Antibody Fv substitutions at the surface of ribosomal protein uL23

The binder covers a patch of large ribosomal subunit protein uL23 from Endomicrobium trichonymphae made up of its N-terminal segment, the end of a helix and its C-terminal tail. The structures and outcomes here are model predictions, so experiments might show something different.

Target: MDIRNIIKRPIVTEKAVLMKEKSNKYTFVVDKSANKFQIKYAVETLFNVKVKSVHTSNCVGKSLKVGRYAAGYRSDWKKAIVKLGKGQEIQLADKV

Starting Fv: VH: QVQLQESGPGLVKPSETLSLTCAVSGHTDYSGSLWGWIRQPPGRGLEWIGSIDYAGIIATNPSLKSRATISVDTSKNQFSLKLNSVTAADTAVYYCARGDADNLEFDYWGQGTLVTVSS VL: DIQLTQSPSFLSASVGDRVTIICRASQGIRDYLAWYQQKPGKAPKLLIYAASKLQSGVPSRFSGSGSGTEFTLTISSLQPEDFATYYCQQGLSYQLTFGQGTKVEIK

Backbone model:
Amino acid sequence: MDIRNIIKRPIVTEKAVLMKEKSNKYTFVVDKSANKFQIKYAVETLFNVKVKSVHTSNCVGKSLKVGRYAAGYRSDWKKAIVKLGKGQEIQLADKV
Amino acid sequence: QVQLQESGPGLVKPSETLSLTCAVSGHTDYSGSLWGWIRQPPGRGLEWIGSIDYAGIIATNPSLKSRATISVDTSKNQFSLKLNSVTAADTAVYYCARGDADNLEFDYWGQGTLVTVSS
Amino acid sequence: DIQLTQSPSFLSASVGDRVTIICRASQGIRDYLAWYQQKPGKAPKLLIYAASKLQSGVPSRFSGSGSGTEFTLTISSLQPEDFATYYCQQGLSYQLTFGQGTKVEIK
Repeated sequence: MDIRNIIKRPIVTEKAVLMKEKSNKYTFVVDKSANKFQIKYAVETLFNVKVKSVHTSNCVGKSLKVGRYAAGYRSDWKKAIVKLGKGQEIQLADKV
Repeated sequence: QVQLQESGPGLVKPSETLSLTCAVSGHTDYSGSLWGWIRQPPGRGLEWIGSIDYAGIIATNPSLKSRATISVDTSKNQFSLKLNSVTAADTAVYYCARGDADNLEFDYWGQGTLVTVSS
Repeated sequence: DIQLTQSPSFLSASVGDRVTIICRASQGIRDYLAWYQQKPGKAPKLLIYAASKLQSGVPSRFSGSGSGTEFTLTISSLQPEDFATYYCQQGLSYQLTFGQGTKVEIK
């Protein structure tokens, strides 16, 4: 799997920002088929950092069903929480 | 068509802050974009300073990381660089550039502005 | 970080020559390599992206090849306007790097 396709985007919610500041943990949307070792390798290569641990969660997409109208398709997605080694960081903009 | 134009002082004194702005005009769809600052000392090669992409990922050249700050203001179509504590080694032509975050390459470049650091 | 080394650093050639420039990466970068042309007093111009894809408006005499750690820019028949300095750049890592450049001069 191409490592550029493993890490899709950072998650910058208030909770995610707090984990970054308090625990040096970064949250990303990742490819659904990626495992923890692939995610570690991708983060280390893309951002030139050392990763201590990776935790993943499979997240169900939001359903938008209203009777027979507006039946929406939602995509399931995967998130990863990546803890970096001491003195390691990834710079993220607060607003983009 | 996208157009980029650097602006800022052409002469900066040692130990002061170099401050540049890149004005962006034309088709300004920022989806999938990468914004970068690149410099070139006279007669030398290209040196990447830093970039920011549409997802908010910022990267800065490690040799400049303590001194360089990059920001974007999409409401003003502006991309900025500040470089603190400059020396004569920071004399260069400074380019702003825009490109594609999927390949991390730059397909639009400003014309460049020479910044000289001298007493 | 990912270092790029170009060879040769200088190249003398005549109009009509086939020119080959090599870029070597310190680690595998797949096809995340771009080539730029820069003429004196001008900004760099993107020629090739993704190792082998020709940027819109670039003459077909330019081609790129390679993957992993070794990449080649080829000019099949050098024209007077091709005398310039050429740079490779990797885009695998967000910590972007350029090669040192290859100057192509008139013989």

Numbering runs sequentially along each chain. Binder residues are marked VH or VL, and unmarked residues are the target's. Initially, VH CDR-H2 hydrogen bonds to the tail at Q91 and A93, CDR-H3 meets R4, and VL covers D2 to R4 and T45 to N48. Each step is compared with the template, the best design so far.

The first step changes VH A to Q at position 55, VH I to W at 57 and VL S to N at 93. The predicted outcome is a large decline in binding. No reliable pose emerges. VH I57 sits against P10 and F47, where tryptophan may be too bulky, but the other substitutions could also be responsible.

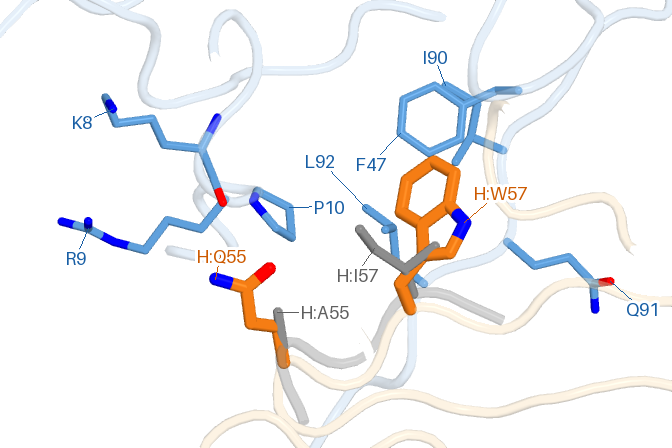
VH I57W and A55Q overlaid on the earlier pose near R9, P10 and F47, with old side chains gray, new ones orange and target residues blue. Throughout, dashed lines are the polar contacts of just the one model drawn; only those that persist from model to model count as bonds in the text.

With VH S to V at position 33 and VH D to L at 53, the predicted change in binding is a decrease. VH 33 has no steady contact either way, VH 53 loses its faint touch on V96, and VL L92 comes off R4. The cause may be indirect.

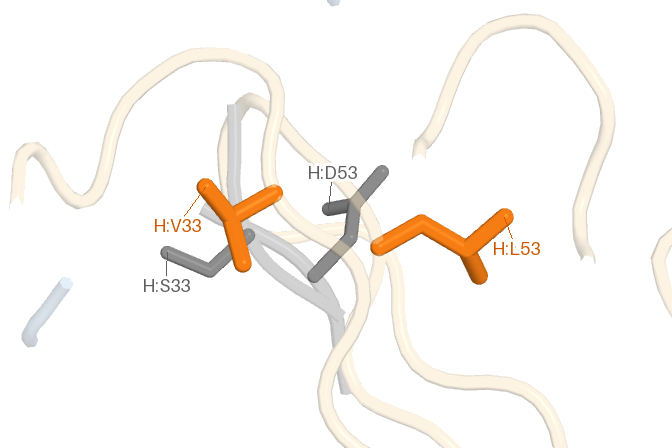
VH D53L and S33V, with no target residue close enough to draw.

Next come VH I to L at position 58 and VH T to V at 60, and modelled binding worsens. Both still pack on Q91, but their hydrogen bonds to it disappear, as does the backbone bond from VH G56 to A93. Valine lacks threonine's hydroxyl, and nonpolar contact seems a poor replacement for this bonding.

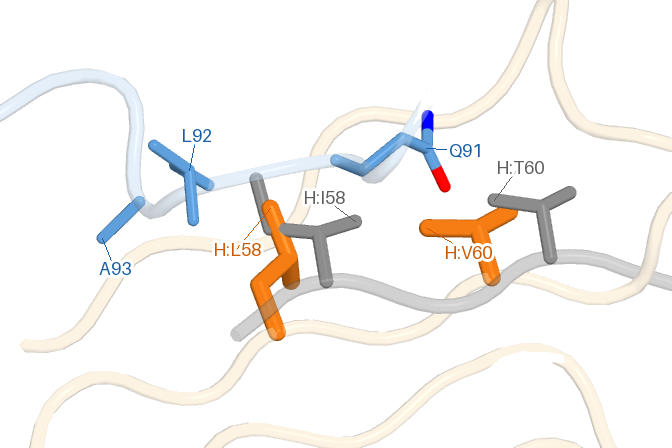
VH I58L and T60V beside Q91, L92 and A93.

The variant with VH I to L at position 52 and VL S to Y at 93 is predicted to be a badly compromised binder. VH 52 still only grazes A93. The tyrosine trades serine's bond to the L46 backbone for packing on I3, R4, T45 and L46, while VH A101 and L104 lose R4 and VL R30 loses packing on D2. The ring may be displacing its neighbours.

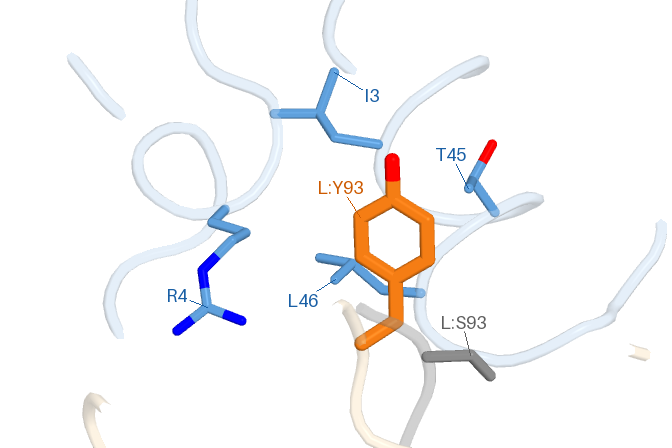
VL S93Y beside I3, R4, T45 and L46.

For VH D to N at position 53 and VH L to Y at 104, predicted binding is about steady. VH 53 still brushes V96, and tyrosine packs on R4 as leucine does, so a ring appears to fit there. The template stays.

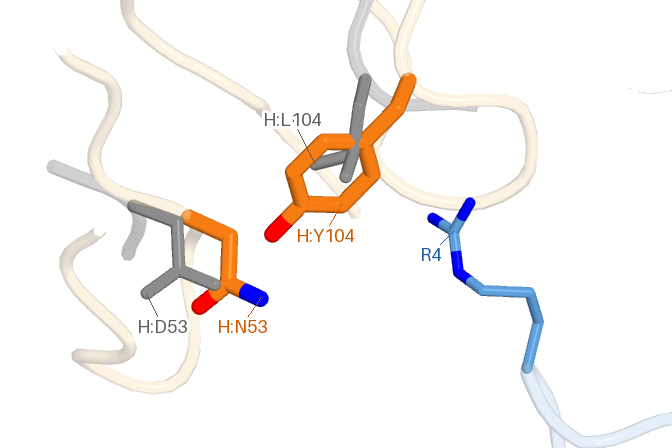
VH L104Y and D53N, with R4 drawn.

Now take VH I to L at position 52, VH I to T at 57 and VL R to K at 30. The prediction is sharply reduced binding. Lysine preserves the D2 salt bridge, and VH L52 and I58 gain packing on V96 and L92 respectively. However, VH T57 holds F47 without P10, suggesting that a smaller, polar residue underfills this hydrophobic spot.

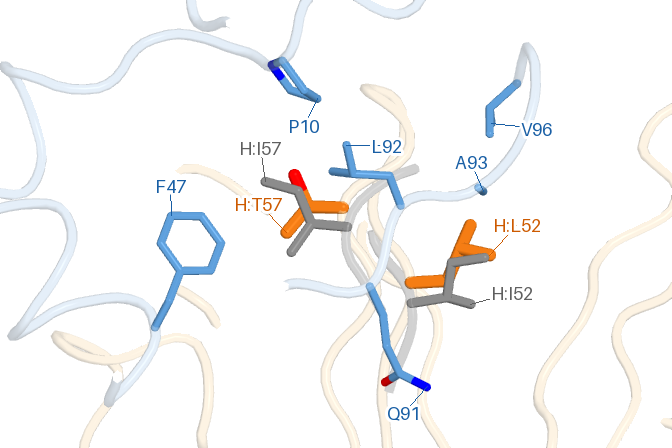
VH I57T and I52L near P10, F47, A93 and V96.

Another step changes VH G to Y at position 56, VH I to W at 57 and VL Y to W at 32. The predicted outcome is a steep decline. The model cannot place the complex with confidence. All three add bulk at existing contacts, including the VH G56 backbone bond to A93 and the VL Y32 bond to D2, so crowding is plausible.

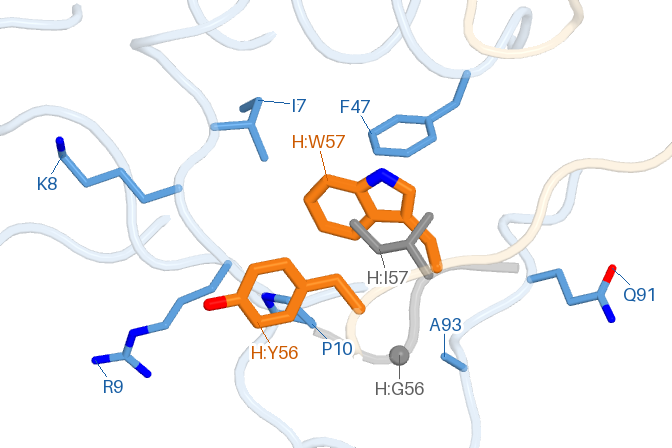
VH I57W and G56Y near P10, F47, Q91 and A93.

With VH L to E at position 104 and VL Y to R at 32, the computed change in binding is a large decrease. Both original residues pack on R4, and the variant has no dependable pose. Although the new charges look complementary to R4 and D2, they probably cannot replace that packing.

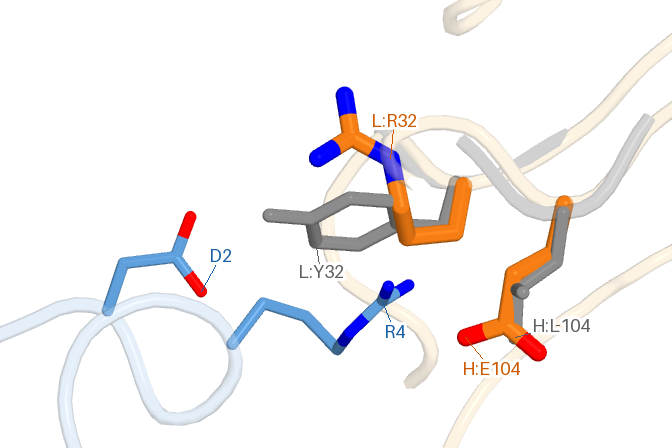
VL Y32R and VH L104E overlaid on the earlier pose beside D2 and R4.

Next are VH Y to H at position 54, VL R to Y at 30 and VL D to N at 31, and predicted binding improves. VL Y30 gives up the salt bridge but keeps packing on D2, adds I3 and hydrogen bonds to the M1 backbone. VH 54 loses a marginal touch on V96, and VL 31 has no steady contact either way. The tyrosine is the likeliest contributor, though it is not tested alone. This becomes the template.

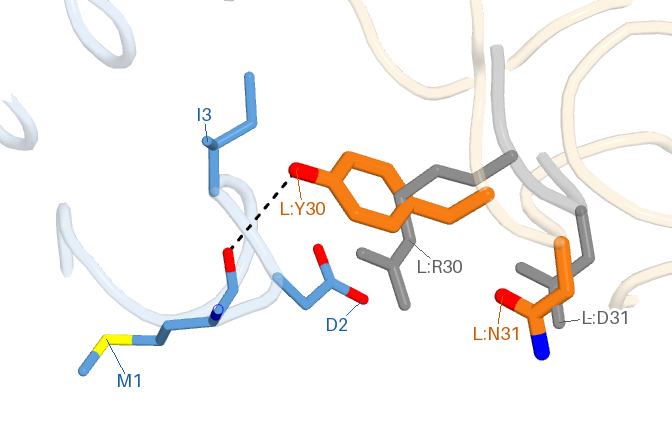
VL R30Y and D31N beside M1, D2 and I3.

The variant with VL Y to H at position 30 and VL Y to D at 94 is modelled as a much poorer binder. Its pose is uncertain. VL Y94 packs on L46 and F47, a nonpolar surface likely to disfavor aspartate, and histidine may cover D2 and I3 less well.

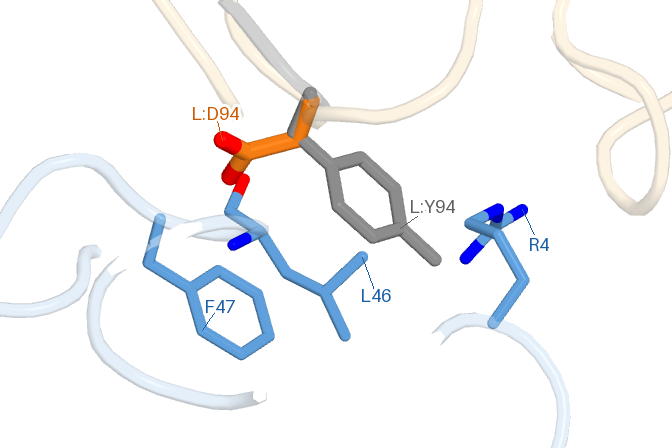
VL Y94D overlaid on the earlier pose near R4, L46 and F47.

For VH I to L at position 57, VL G to I at 91 and VL L to G at 92, expected binding is far lower. No trustworthy pose results. Glycine removes the side chain covering I3, R4 and T45, isoleucine adds bulk near R4, and leucine reshapes the contact with P10 and F47. Any of these could matter.

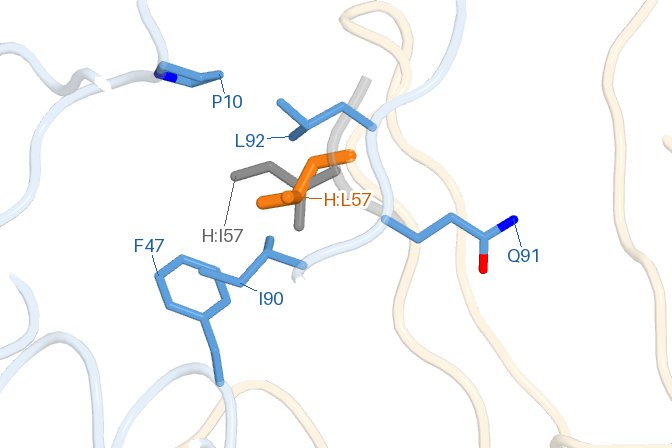
VH I57L overlaid on the earlier pose near P10 and F47.

Consider VL Y to H at both positions 32 and 94. The prediction is reduced binding. VL H32 retains the contacts with D2 and R4. VL H94 keeps its backbone bond to L46 and packing on F47 but no longer packs on L46, so the smaller, more polar ring may cover too little.

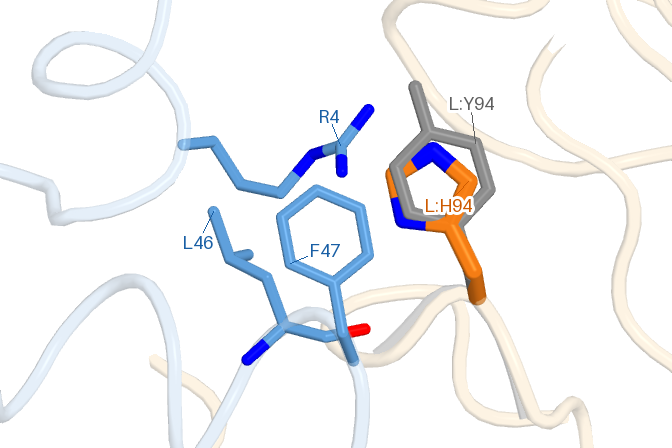
VL Y94H beside R4, L46 and F47.

The next step changes VL Q to T at position 27 and VL S to I at 93. The predicted outcome is a decline. VL 27 loses a slight contact with T45. Isoleucine packs on T45 and L46, but serine's bond to the L46 backbone goes, and VL Q95 releases N48. A small hydrogen-bonding residue seems better suited to this helix end.

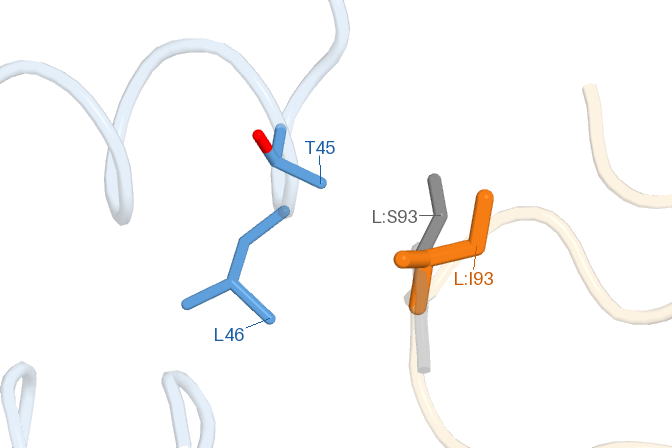
VL S93I beside T45 and L46.

With VH A to G at position 55 and VH L to I at 104, the predicted change is a large decrease in binding. Glycine gives up most of alanine's contact with P10. Isoleucine still packs on R4, but the backbone bonds to R4 from VH A101 and D102 vanish, and VL L92 swaps its R4 packing for a backbone bond. Branching close to the backbone may distort CDR-H3.

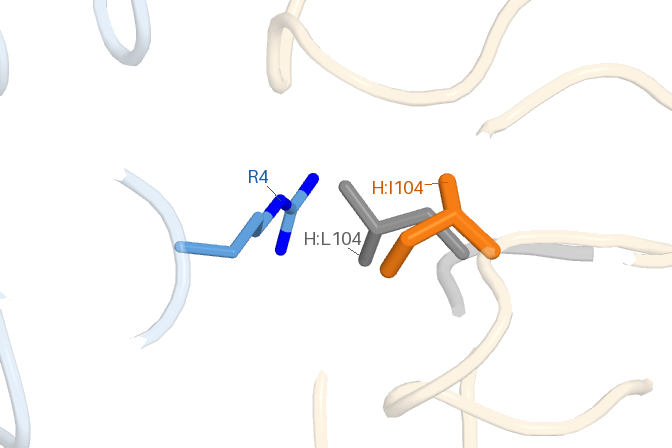
VH L104I beside R4.

Then come VH S to V at position 33 and VH A to L at 55, and computed binding improves. VH 33 still makes no steady contact, while leucine extends the packing from P10 to R9. That added coverage probably helps, although the valine's share is unknown. Both substitutions enter the template.

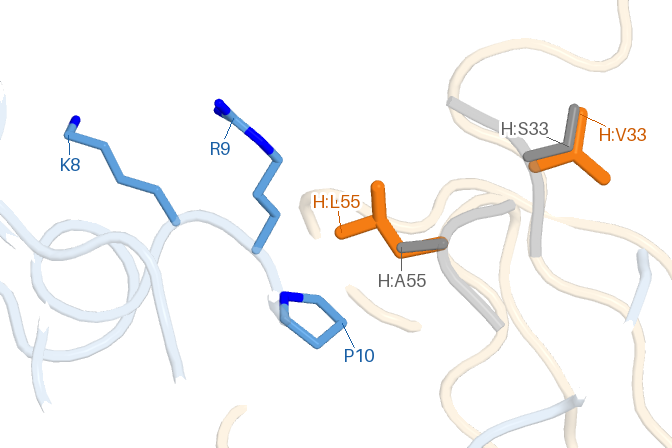
VH A55L and S33V near K8, R9 and P10.

The variant with VH I to V at position 58, VH L to K at 104 and VL Q to N at 95 is predicted to bind far worse. Valine preserves the contacts with Q91 and A93. Lysine loses R4, plausibly through charge repulsion, and the shorter asparagine loses glutamine's hydrogen bond and packing at N48.

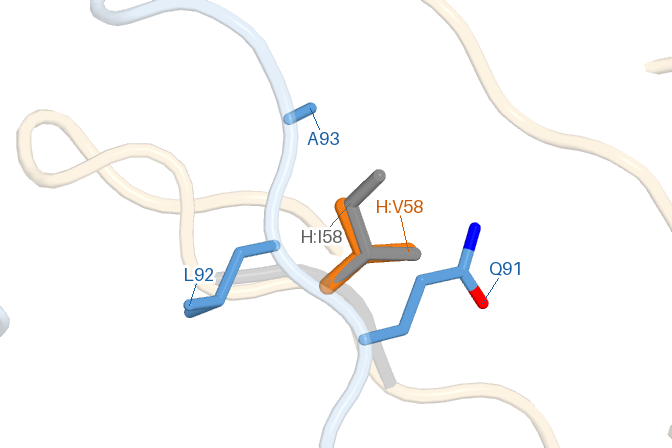
VH I58V beside Q91, L92 and A93.

For VH G to D at position 56, VH I to P at 57 and VL S to Y at 93, modelled binding is much lower. The model settles on no convincing pose. Replacing glycine and introducing proline could bend CDR-H2 away from A93, while tyrosine displaces a serine that bonds to the T45 and L46 backbone.

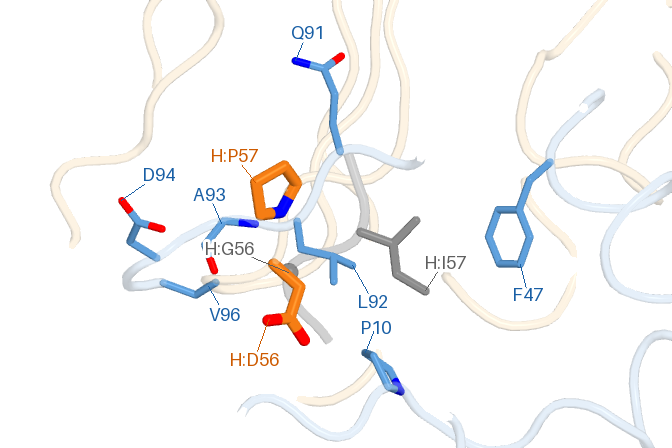
VH I57P and G56D overlaid on the earlier pose near P10, F47 and A93.

Now take VH D to T at position 53 and VH E to Y at 105. The prediction is enhanced binding. VH 53 still just brushes V96, and VH 105 has no steady contact either way. Elsewhere, VH W35 gains packing on V96, while VH L55 loses P10 and VL S93 loses its bond to T45. These contacts do not clearly explain the gain. Both substitutions are kept.

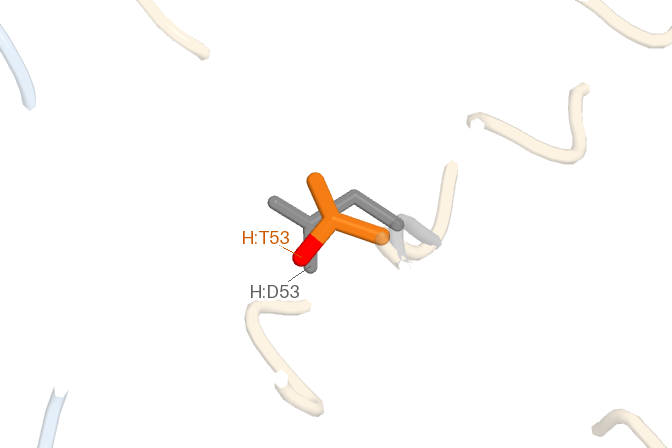
VH D53T, with no target residue close enough to draw.

That template is the best design overall, with a confident modelled interface and predicted binding far better than the start. It carries VH S33V, D53T, Y54H, A55L and E105Y, plus VL R30Y and D31N.

Final Fv: VH: QVQLQESGPGLVKPSETLSLTCAVSGHTDYSGVLWGWIRQPPGRGLEWIGSITHLGIIATNPSLKSRATISVDTSKNQFSLKLNSVTAADTAVYYCARGDADNLYFDYWGQGTLVTVSS VL: DIQLTQSPSFLSASVGDRVTIICRASQGIYNYLAWYQQKPGKAPKLLIYAASKLQSGVPSRFSGSGSGTEFTLTISSLQPEDFATYYCQQGLSYQLTFGQGTKVEIK

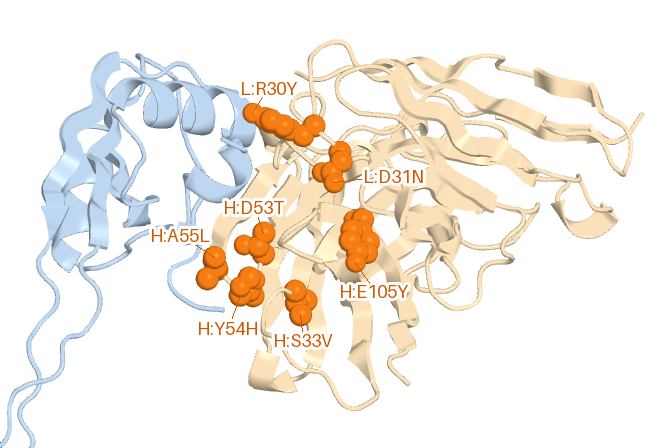
The final complex, with the target pale blue, the binder pale orange and side chains differing from the start as orange spheres.

Since every step combines substitutions, preferences at single positions remain inferences. Around R4, the predictions favor backbone bonds from VH A101, VH D102 and VL G91, with uncharged packing from VL Y32, VL L92 and leucine or tyrosine at VH 104. They favor VL Y30 over D2 and I3. At the helix end, they favor a small hydrogen-bonding serine at VL 93, a large ring at VL 94 and glutamine's reach at VL 95.

On the VH side, the predictions favor leucine at 55 against R9, isoleucine at 57 against P10 and F47, and intact backbone bonds from VH G56 and I58 to the tail, with VH W35, V72 and T74 packing on V96. They disfavor designs that put charge or isoleucine at VH 104, add bulk at VL 93, replace VH G56 or I57, or give up hydrogen bonds to the tail or helix end for nonpolar contact.